Substitutions in a minibinder against Excise

A tyrosine sits on a helix of the target protein, Excise, surrounded by smaller side chains, with a cluster of arginines nearby. This was the site for a helical minibinder of 91 residues. Every structure and outcome here was computed, and none was measured at the bench.

Target sequence: MQQHTSNEPFLMTLEDFAREAQVSLATARYWRQVGYGPRYARIGRRVMVQREEAREWLRQQFREA

Starting binder: PSEEKKEYLKRTVEQQVKDKVEVMRKTGGLEKFSAEEIIEILVGIVEDVVAEDEDLAEIAKEYIEEEGLTEDEFRDILKSLVVKALKKALQ

This is the structural model for those sequences.
Amino acid sequence: MQQHTSNEPFLMTLEDFAREAQVSLATARYWRQVGYGPRYARIGRRVMVQREEAREWLRQQFREA
Amino acid sequence: PSEEKKEYLKRTVEQQVKDKVEVMRKTGGLEKFSAEEIIEILVGIVEDVVAEDEDLAEIAKEYIEEEGLTEDEFRDILKSLVVKALKKALQ
């Protein structure tokens, strides 16, 4: 099975990130504006996050005391 | 844009502000940020929502094209709506 043909897209929406982080979309929109979380980018109409970066950021929250 | 569309934008801004004031209340943001910082945070959030929603994006386009506004002038309209909504949310 090819890793590059995974069914998971490279990017996730801000809504997807909020779901994975188990916060409301309202909280995720606030996080973006105050600079908290992974790197966010607007692509077209949508705020997006690289899926790998979102997951790495989430993993790092568990390493910090 | 039509009065219906202007009202739709206004109500959307009011709901976004209400929701985000609650987030800030729960996370200490209302005490952490100045009034001007809160307004700018809220305007940024509203801009994201307007860009993401096809109907709201069309309303923004109508302000710019039909009323001859610059993007900055449209942002000033959003800021005015945010300020009004924020005053209501803090009462």
């Amino acid at each position: 099975m090819q890793q590059h043909t995974s069914n998971e897209p490279f990017l996730m929406t801000l809504e997807d990130f909020a779901r994975e982080a188990q916060v409301s979309l309202a909280t995720a929109r606030y996080w973006r504006q105050v600079g908290y979380g992974p790197r966010y980018a607007r692509i077209g109409r949508r705020v997006m996050v690289q899926r790998e970066e979102a997951r790495e950021w989430l993993r790092q929250q568990f390493r910090e005391a | 844009p039509s009065e219906e569309k202007k009202e739709y934008l206004k109500r959307t801004v009011e709901q976004q502000v209400k929701d985000k004031v609650e987030v800030m209340r729960k996370t200490g943001g209302l005490e952490k940020f100045s009034a001007e910082e809160i307004i700018e945070i809220l305007v940024g959030i509203v801009e994201d929502v307007v860009a993401e929603d096809e109907d709201l994006a069309e309303i923004a386009k109508e302000y710019i094209e039909e009323e001859g506004l610059t993007e900055d002038e449209f942002r000033d309209i959003l800021k005015s709506l945010v300020v009004k909504a924020l005053k209501k949310a803090l009462q």

In the starting model, binder Val23, Met24, Phe33, Ile41 and Ile45 gathered around that tyrosine, Tyr30, while binder Asp48 and Glu52 paired with target arginines. Each variant was built on the best design so far and compared with it.

1. Glu52Val replaced the helix 2 glutamate that formed a salt bridge with target Arg29. The predicted outcome was a large decline in binding. The binder could no longer be placed reliably, probably because valine offers the arginine no countercharge.

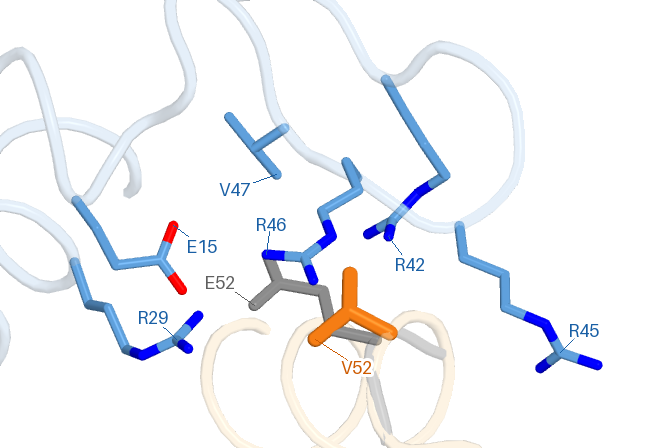
Glu52Val laid onto the earlier pose, with the old side chain gray, the new one orange and target residues, including Arg29, Arg42 and Arg45, blue. The close-ups each come from a single predicted structure, whose polar contacts are dashed; a bond that most other predictions lack is treated as absent in the text.

2. Glu52Asp shortened the same partner of target Arg29 by one carbon. In the model, this left the binder worse at binding, with no dependable pose. Since the charge was preserved, glutamate's reach seemed to matter too.

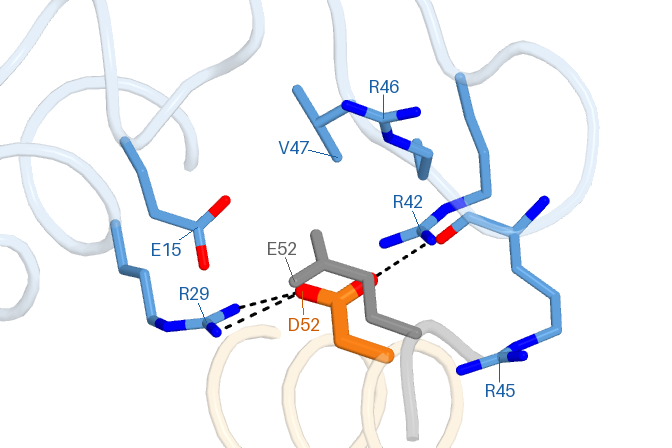
Glu52Asp near target Arg29, Arg42 and Arg45.

3. Val23His+Ala51Glu changed a helix 1 valine resting against target Ala26, Thr27 and Tyr30, and a helix 2 alanine with a backbone hydrogen bond to target Arg45. Predicted affinity turned out far lower, and the docking became uncertain. Histidine may have been too bulky or polar for that spot, but neither substitution was tested alone.

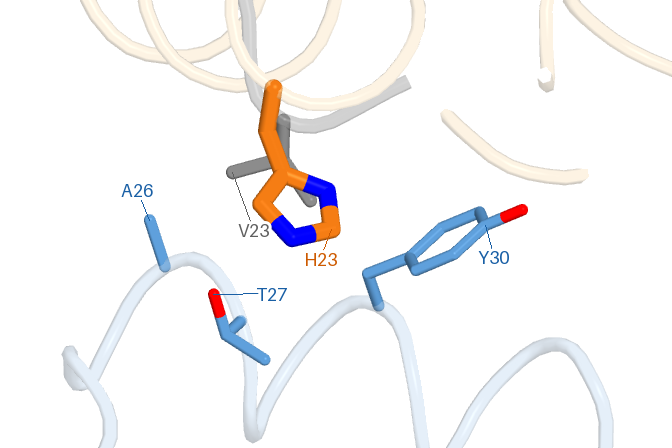
Val23His laid onto the earlier pose beside target Ala26, Thr27 and Tyr30.

4. Val13Ala+Lys88Glu+Ala89Val altered one position in helix 1 and two in helix 4, none in regular contact with the target. With these introduced, binding was predicted to improve, and all three were carried forward. The new residues also stayed off the interface, so the contacts did not explain the gain.

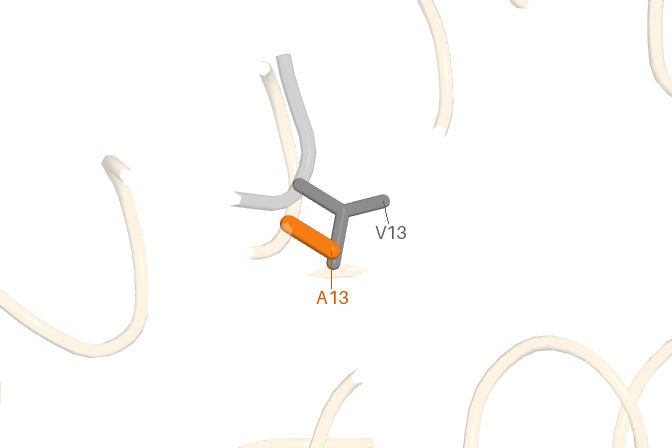
Val13Ala, with no target residue close enough to draw.

5. Met24Tyr+Glu52Lys+Ala57Leu replaced a helix 1 methionine lying against target Tyr30, the glutamate paired with target Arg29, and a helix 3 alanine grazing target Arg45. The computed result was a steep decline in binding, and no credible complex emerged. Lysine among arginines would be expected to cause repulsion, though the other substitutions may have contributed.

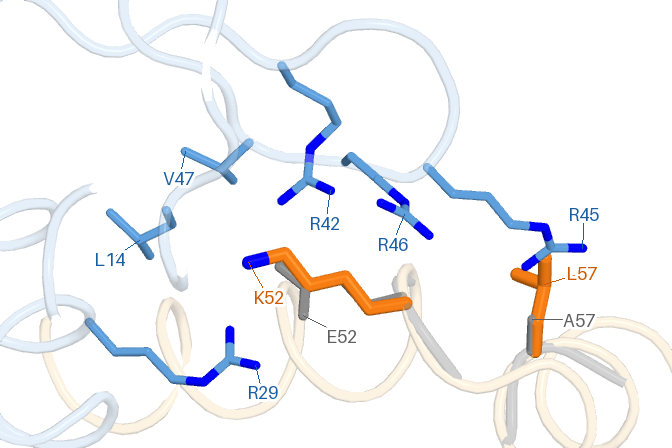
Glu52Lys and Ala57Leu laid onto the earlier pose near target Arg29, Arg42 and Arg45.

6. Lys26Glu reversed the charge of a helix 1 residue with no lasting target contact. The modelled binder appeared better at binding, and the substitution was kept. The glutamate found no partner, and binder Phe33 lost its contact with target Tyr30. A more negative binder might suit this arginine-rich site, but no direct contact accounted for the result.

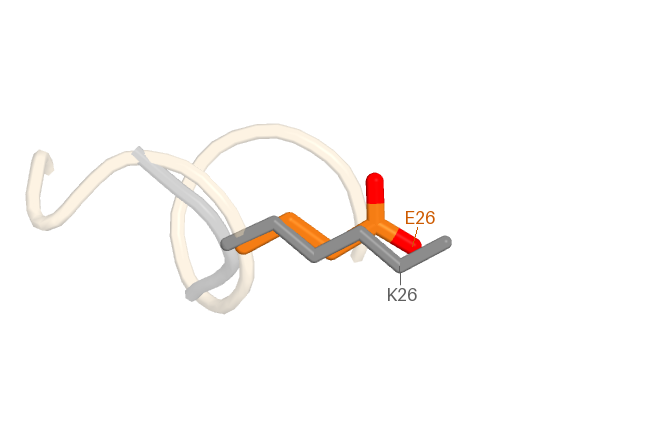
Lys26Glu, with no target residue near enough to show.

7. Lys20Glu+Ile45Ala+Asp48Leu changed three interface residues. In helix 1, Lys20 had leaned on target Ala26 and Arg29. In helix 2, Ile45 had contacted target Arg29, Tyr30 and Gln33, while Asp48 had formed salt bridges with target Arg32 and Arg42 and a hydrogen bond with Gln33. Computed affinity came out much lower, without a trustworthy pose. Losing nonpolar bulk and salt bridges together was a plausible cause, though their shares could not be separated.

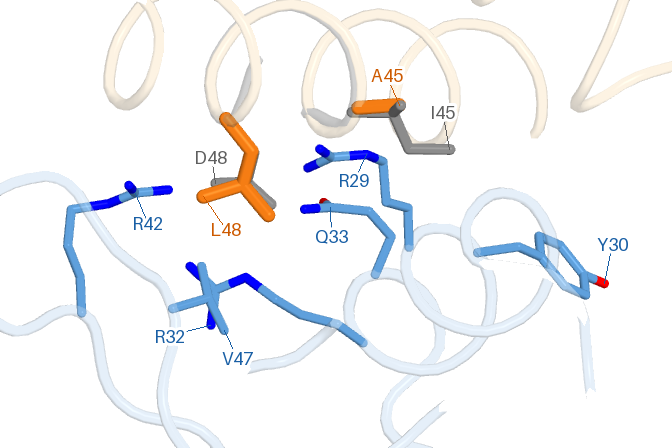
Asp48Leu and Ile45Ala laid onto the earlier pose among target Arg29, Tyr30, Arg32, Gln33 and Arg42.

8. Lys20Gly+Ser34Thr removed the side chain lying against target Ala26 and Arg29 and changed a loop serine outside the interface. With this pair in place, predicted binding improved greatly, and both were retained. Neither new residue held a target contact, but binder Phe33 regained target Tyr30, and binder Ile41 reached target Gln33. Removing a positive charge that had started out close to Arg29 may have helped, although the glycine was never separated from the threonine. Variant 7 had also removed that lysine, but its other substitutions could have masked any benefit.

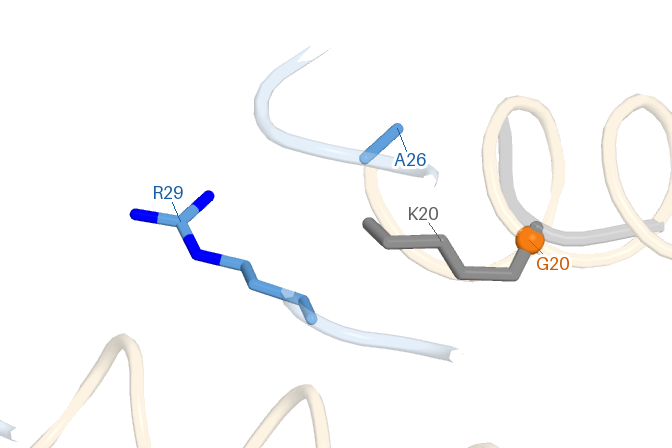
Lys20Gly beside target Ala26 and Arg29.

9. Ile41Tyr+Asp48Glu+Glu54Gln changed a helix 2 isoleucine touching target Tyr30, Gln33 and Val34, the aspartate bridging target Arg32 and Arg42, and a helix 3 glutamate skimming target Arg45. The predicted outcome was a sharp drop in binding, with the binder's placement left unresolved. The longer acid may have fitted the arginines poorly, or the new tyrosine may have crowded the target helix.

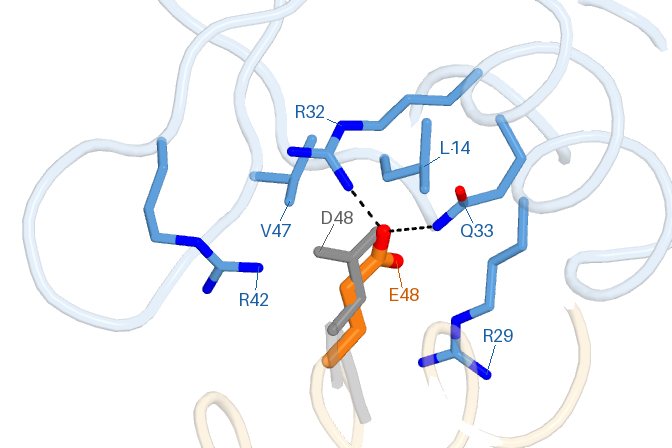
Asp48Glu with target Arg32, Gln33 and Arg42.

10. Gln16Asn+Asp19Asn altered two helix 1 residues that brushed target Arg29 and Ala26, respectively. In the model, the binder seemed no better or worse at binding, and the pair was dropped. Both asparagines kept the same faint contacts, suggesting that these edge positions contributed little.

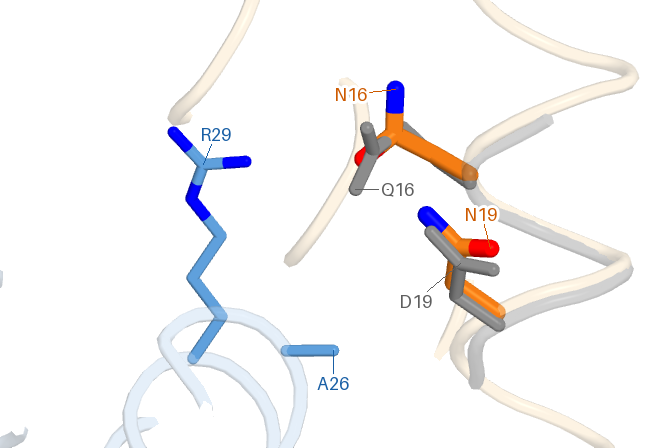
Gln16Asn and Asp19Asn near target Ala26 and Arg29.

11. Ile41Phe put an aromatic ring where isoleucine had met target Tyr30, Gln33 and Val34. Predicted affinity turned out essentially unchanged, so isoleucine stayed. The ring touched Gln33 and Val34, but both it and binder Phe33 were out of contact with Tyr30. A ring could apparently fit here, which pointed to the tyrosine hydroxyl or the accompanying substitutions as the trouble in variant 9.

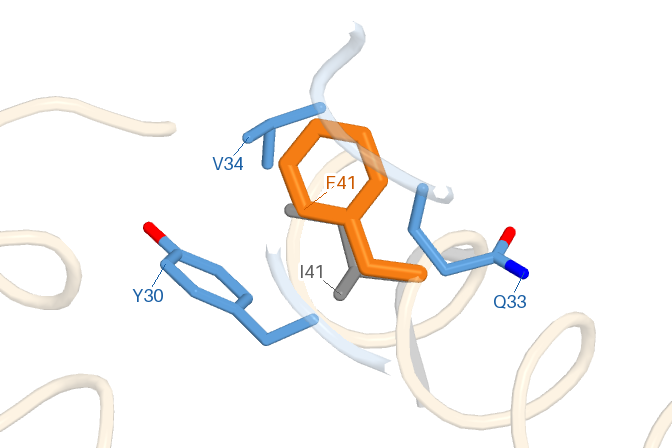
Ile41Phe with target Tyr30, Gln33 and Val34.

12. Val23Ala+Gly44Leu trimmed the valine on target Ala26, Thr27 and Tyr30, and replaced a helix 2 glycine with a backbone hydrogen bond to target Gln33. With both introduced, computed binding stayed about the same, and neither was kept. Alanine held Ala26 and Thr27 but lost Tyr30. Leucine settled against Gln33 as binder Ile41 and Ile45 lost touch with it, so new packing may simply have replaced old.

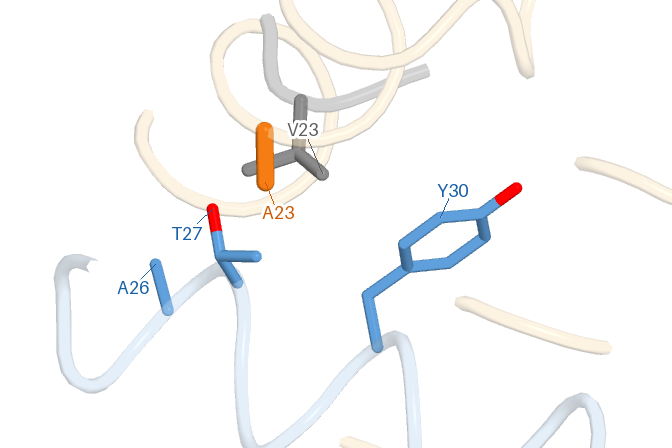
Val23Ala beside target Ala26, Thr27 and Tyr30.

13. Ala51Leu enlarged a helix 2 residue that by then only grazed target Arg42 and Arg45. The prediction was no real change in binding, and alanine remained. Leucine lay against Arg42 and made a backbone hydrogen bond to Arg45, but contacts with such flexible, charged residues may have been worth little.

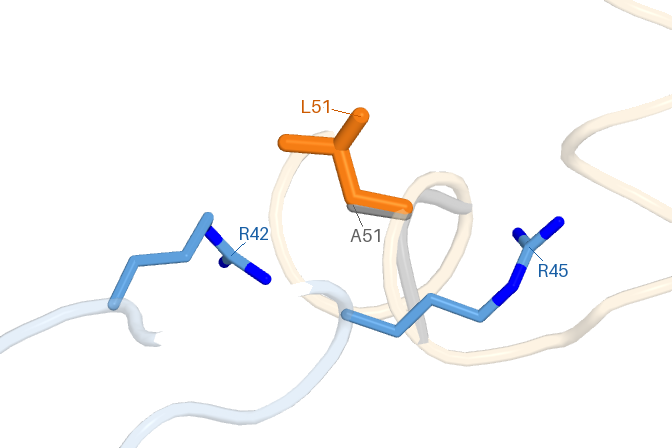
Ala51Leu with target Arg42 and Arg45.

14. Ala51Ser added a hydroxyl at the same light contact with target Arg42 and Arg45. The modelled binder appeared to bind about as well as before, and serine was not adopted. It hydrogen bonded to Arg42 and the backbone of Arg45, perhaps only replacing bonds otherwise made with water.

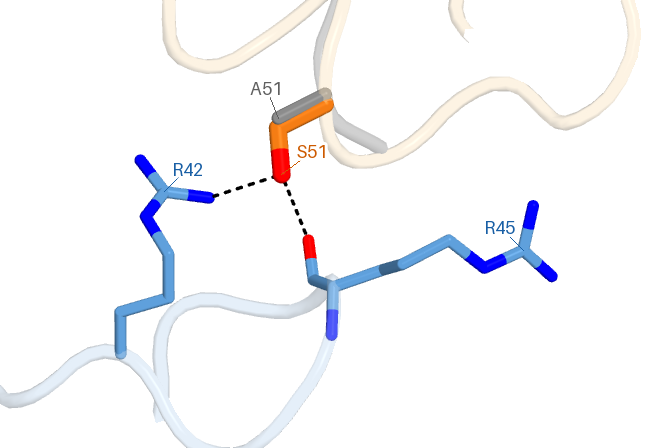
Ala51Ser with target Arg42 and Arg45.

15. Met24Asp put a short acid in place of the methionine on target Tyr30. Computed affinity came out about level, and methionine was retained. Aspartate both touched Tyr30 and hydrogen bonded to it, while binder Phe33 lost its contact with that residue, possibly an even trade.

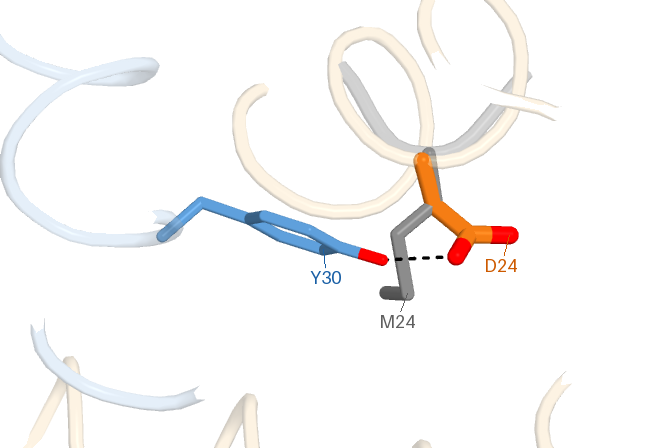
Met24Asp beside target Tyr30.

16. Gly44Ser added a small polar side chain at the backbone hydrogen bond to target Gln33. With serine there, binding was predicted to stay much the same, and it was set aside. Serine rested on Gln33, but the backbone bond and binder Ile41's contact with Gln33 disappeared, which may have cancelled any gain.

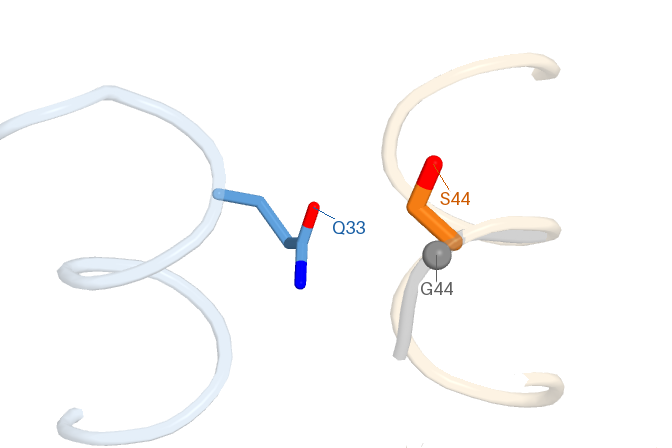
Gly44Ser beside target Gln33.

17. Gly44Asn placed an amide at that same backbone contact with target Gln33. The computed outcome was little change in binding, so glycine stayed. Asparagine touched Gln33 and hydrogen bonded to it, but binder Ile41 lost target Val34 and binder Ile45 lost target Tyr30. As with leucine and serine, a side chain here seemed to gain contacts at its neighbors' expense.

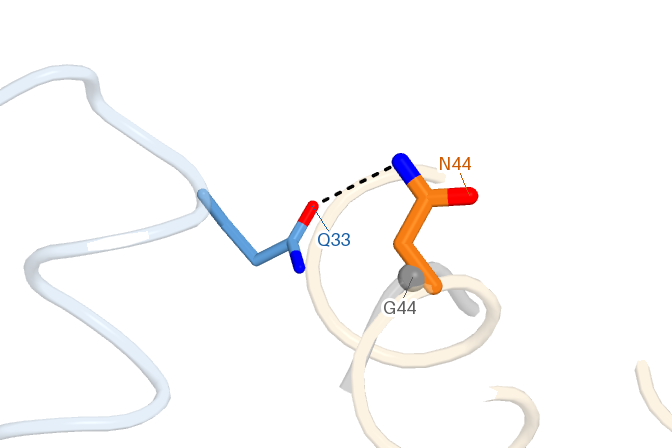
Gly44Asn beside target Gln33.

18. Glu54Gln neutralized the helix 3 glutamate at the fringe of target Arg45. In the model, this left binding neither stronger nor weaker, and it was not carried forward. Glutamine made the same marginal contact. The loss in variant 9 therefore probably came from Ile41Tyr, Asp48Glu or both.

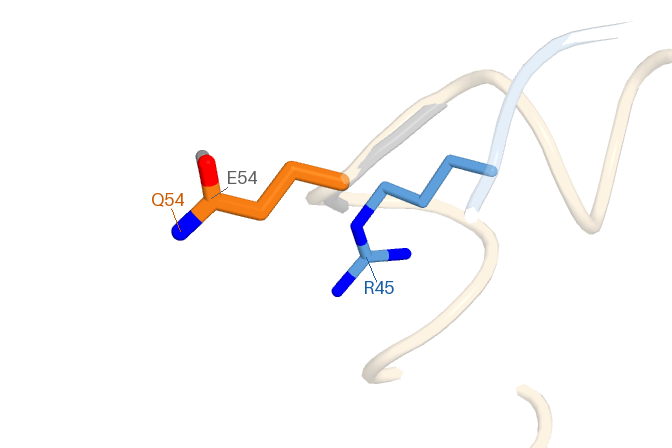
Glu54Gln near target Arg45.

19. Gly44Tyr+Glu52Ala+Glu54Gln changed the glycine bonded to target Gln33, the glutamate paired with target Arg29 and the glutamate near target Arg45. Predicted affinity turned out lower, and the variant was discarded. Tyrosine lay on Gln33 and glutamine still skimmed Arg45, while alanine only brushed target Arg42 and Arg45. Binder Gln16 gained a hydrogen bond to Arg29, but the salt bridge was gone. That loss was the likeliest cause given variants 1 and 2, although the tyrosine could have contributed.

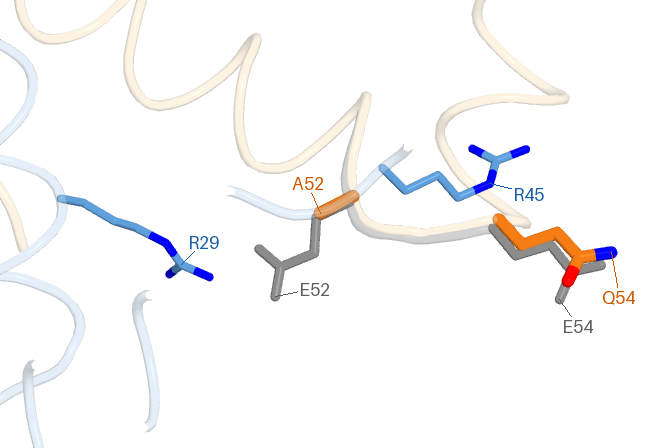
Glu52Ala and Glu54Gln with target Arg29 and Arg45.

The best design overall was variant 8, which carried Val13Ala+Lys20Gly+Lys26Glu+Ser34Thr+Lys88Glu+Ala89Val. It was predicted to bind far better than the start, and its interface was modelled with confidence.

Final binder: PSEEKKEYLKRTAEQQVKDGVEVMRETGGLEKFTAEEIIEILVGIVEDVVAEDEDLAEIAKEYIEEEGLTEDEFRDILKSLVVKALKEVLQ

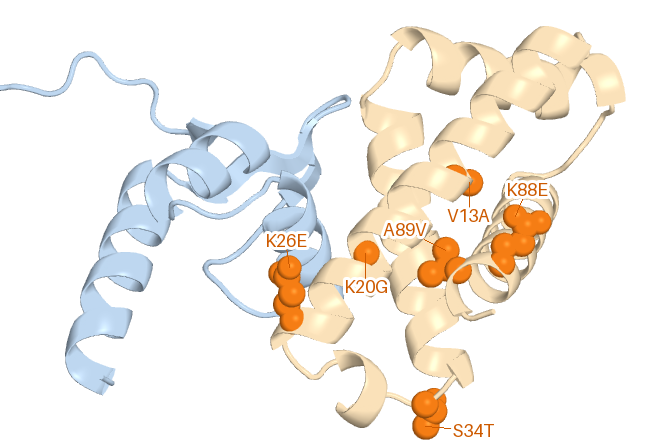
The final complex, with the target pale blue, the binder pale orange and side chains that differ from the start as orange spheres.

The predictions favored a binder with a nonpolar face for the target helix and well-placed acids for the arginines. Binder Val23, Met24, Phe33, Ile41 and Ile45 surrounded target Tyr30, and binder Val49 lay against target Arg29. The clearest preference was for a full-length glutamate at binder position 52 to pair with Arg29. Binder Asp48, bridging target Arg32 and Arg42, and binder Ile45 also looked worth preserving, though they were changed only in combinations.

Binder positions 24, 41, 44 and 51 tolerated some other side chains, but extra contacts there brought no predicted gain. Every improved variant removed a lysine, which suggested, without proving it, a preference for less positive charge. The predictions argued against shortening, neutralizing or reversing binder Glu52 and, more tentatively, against altering Asp48, putting histidine at binder position 23 or leaving lysine at binder position 20.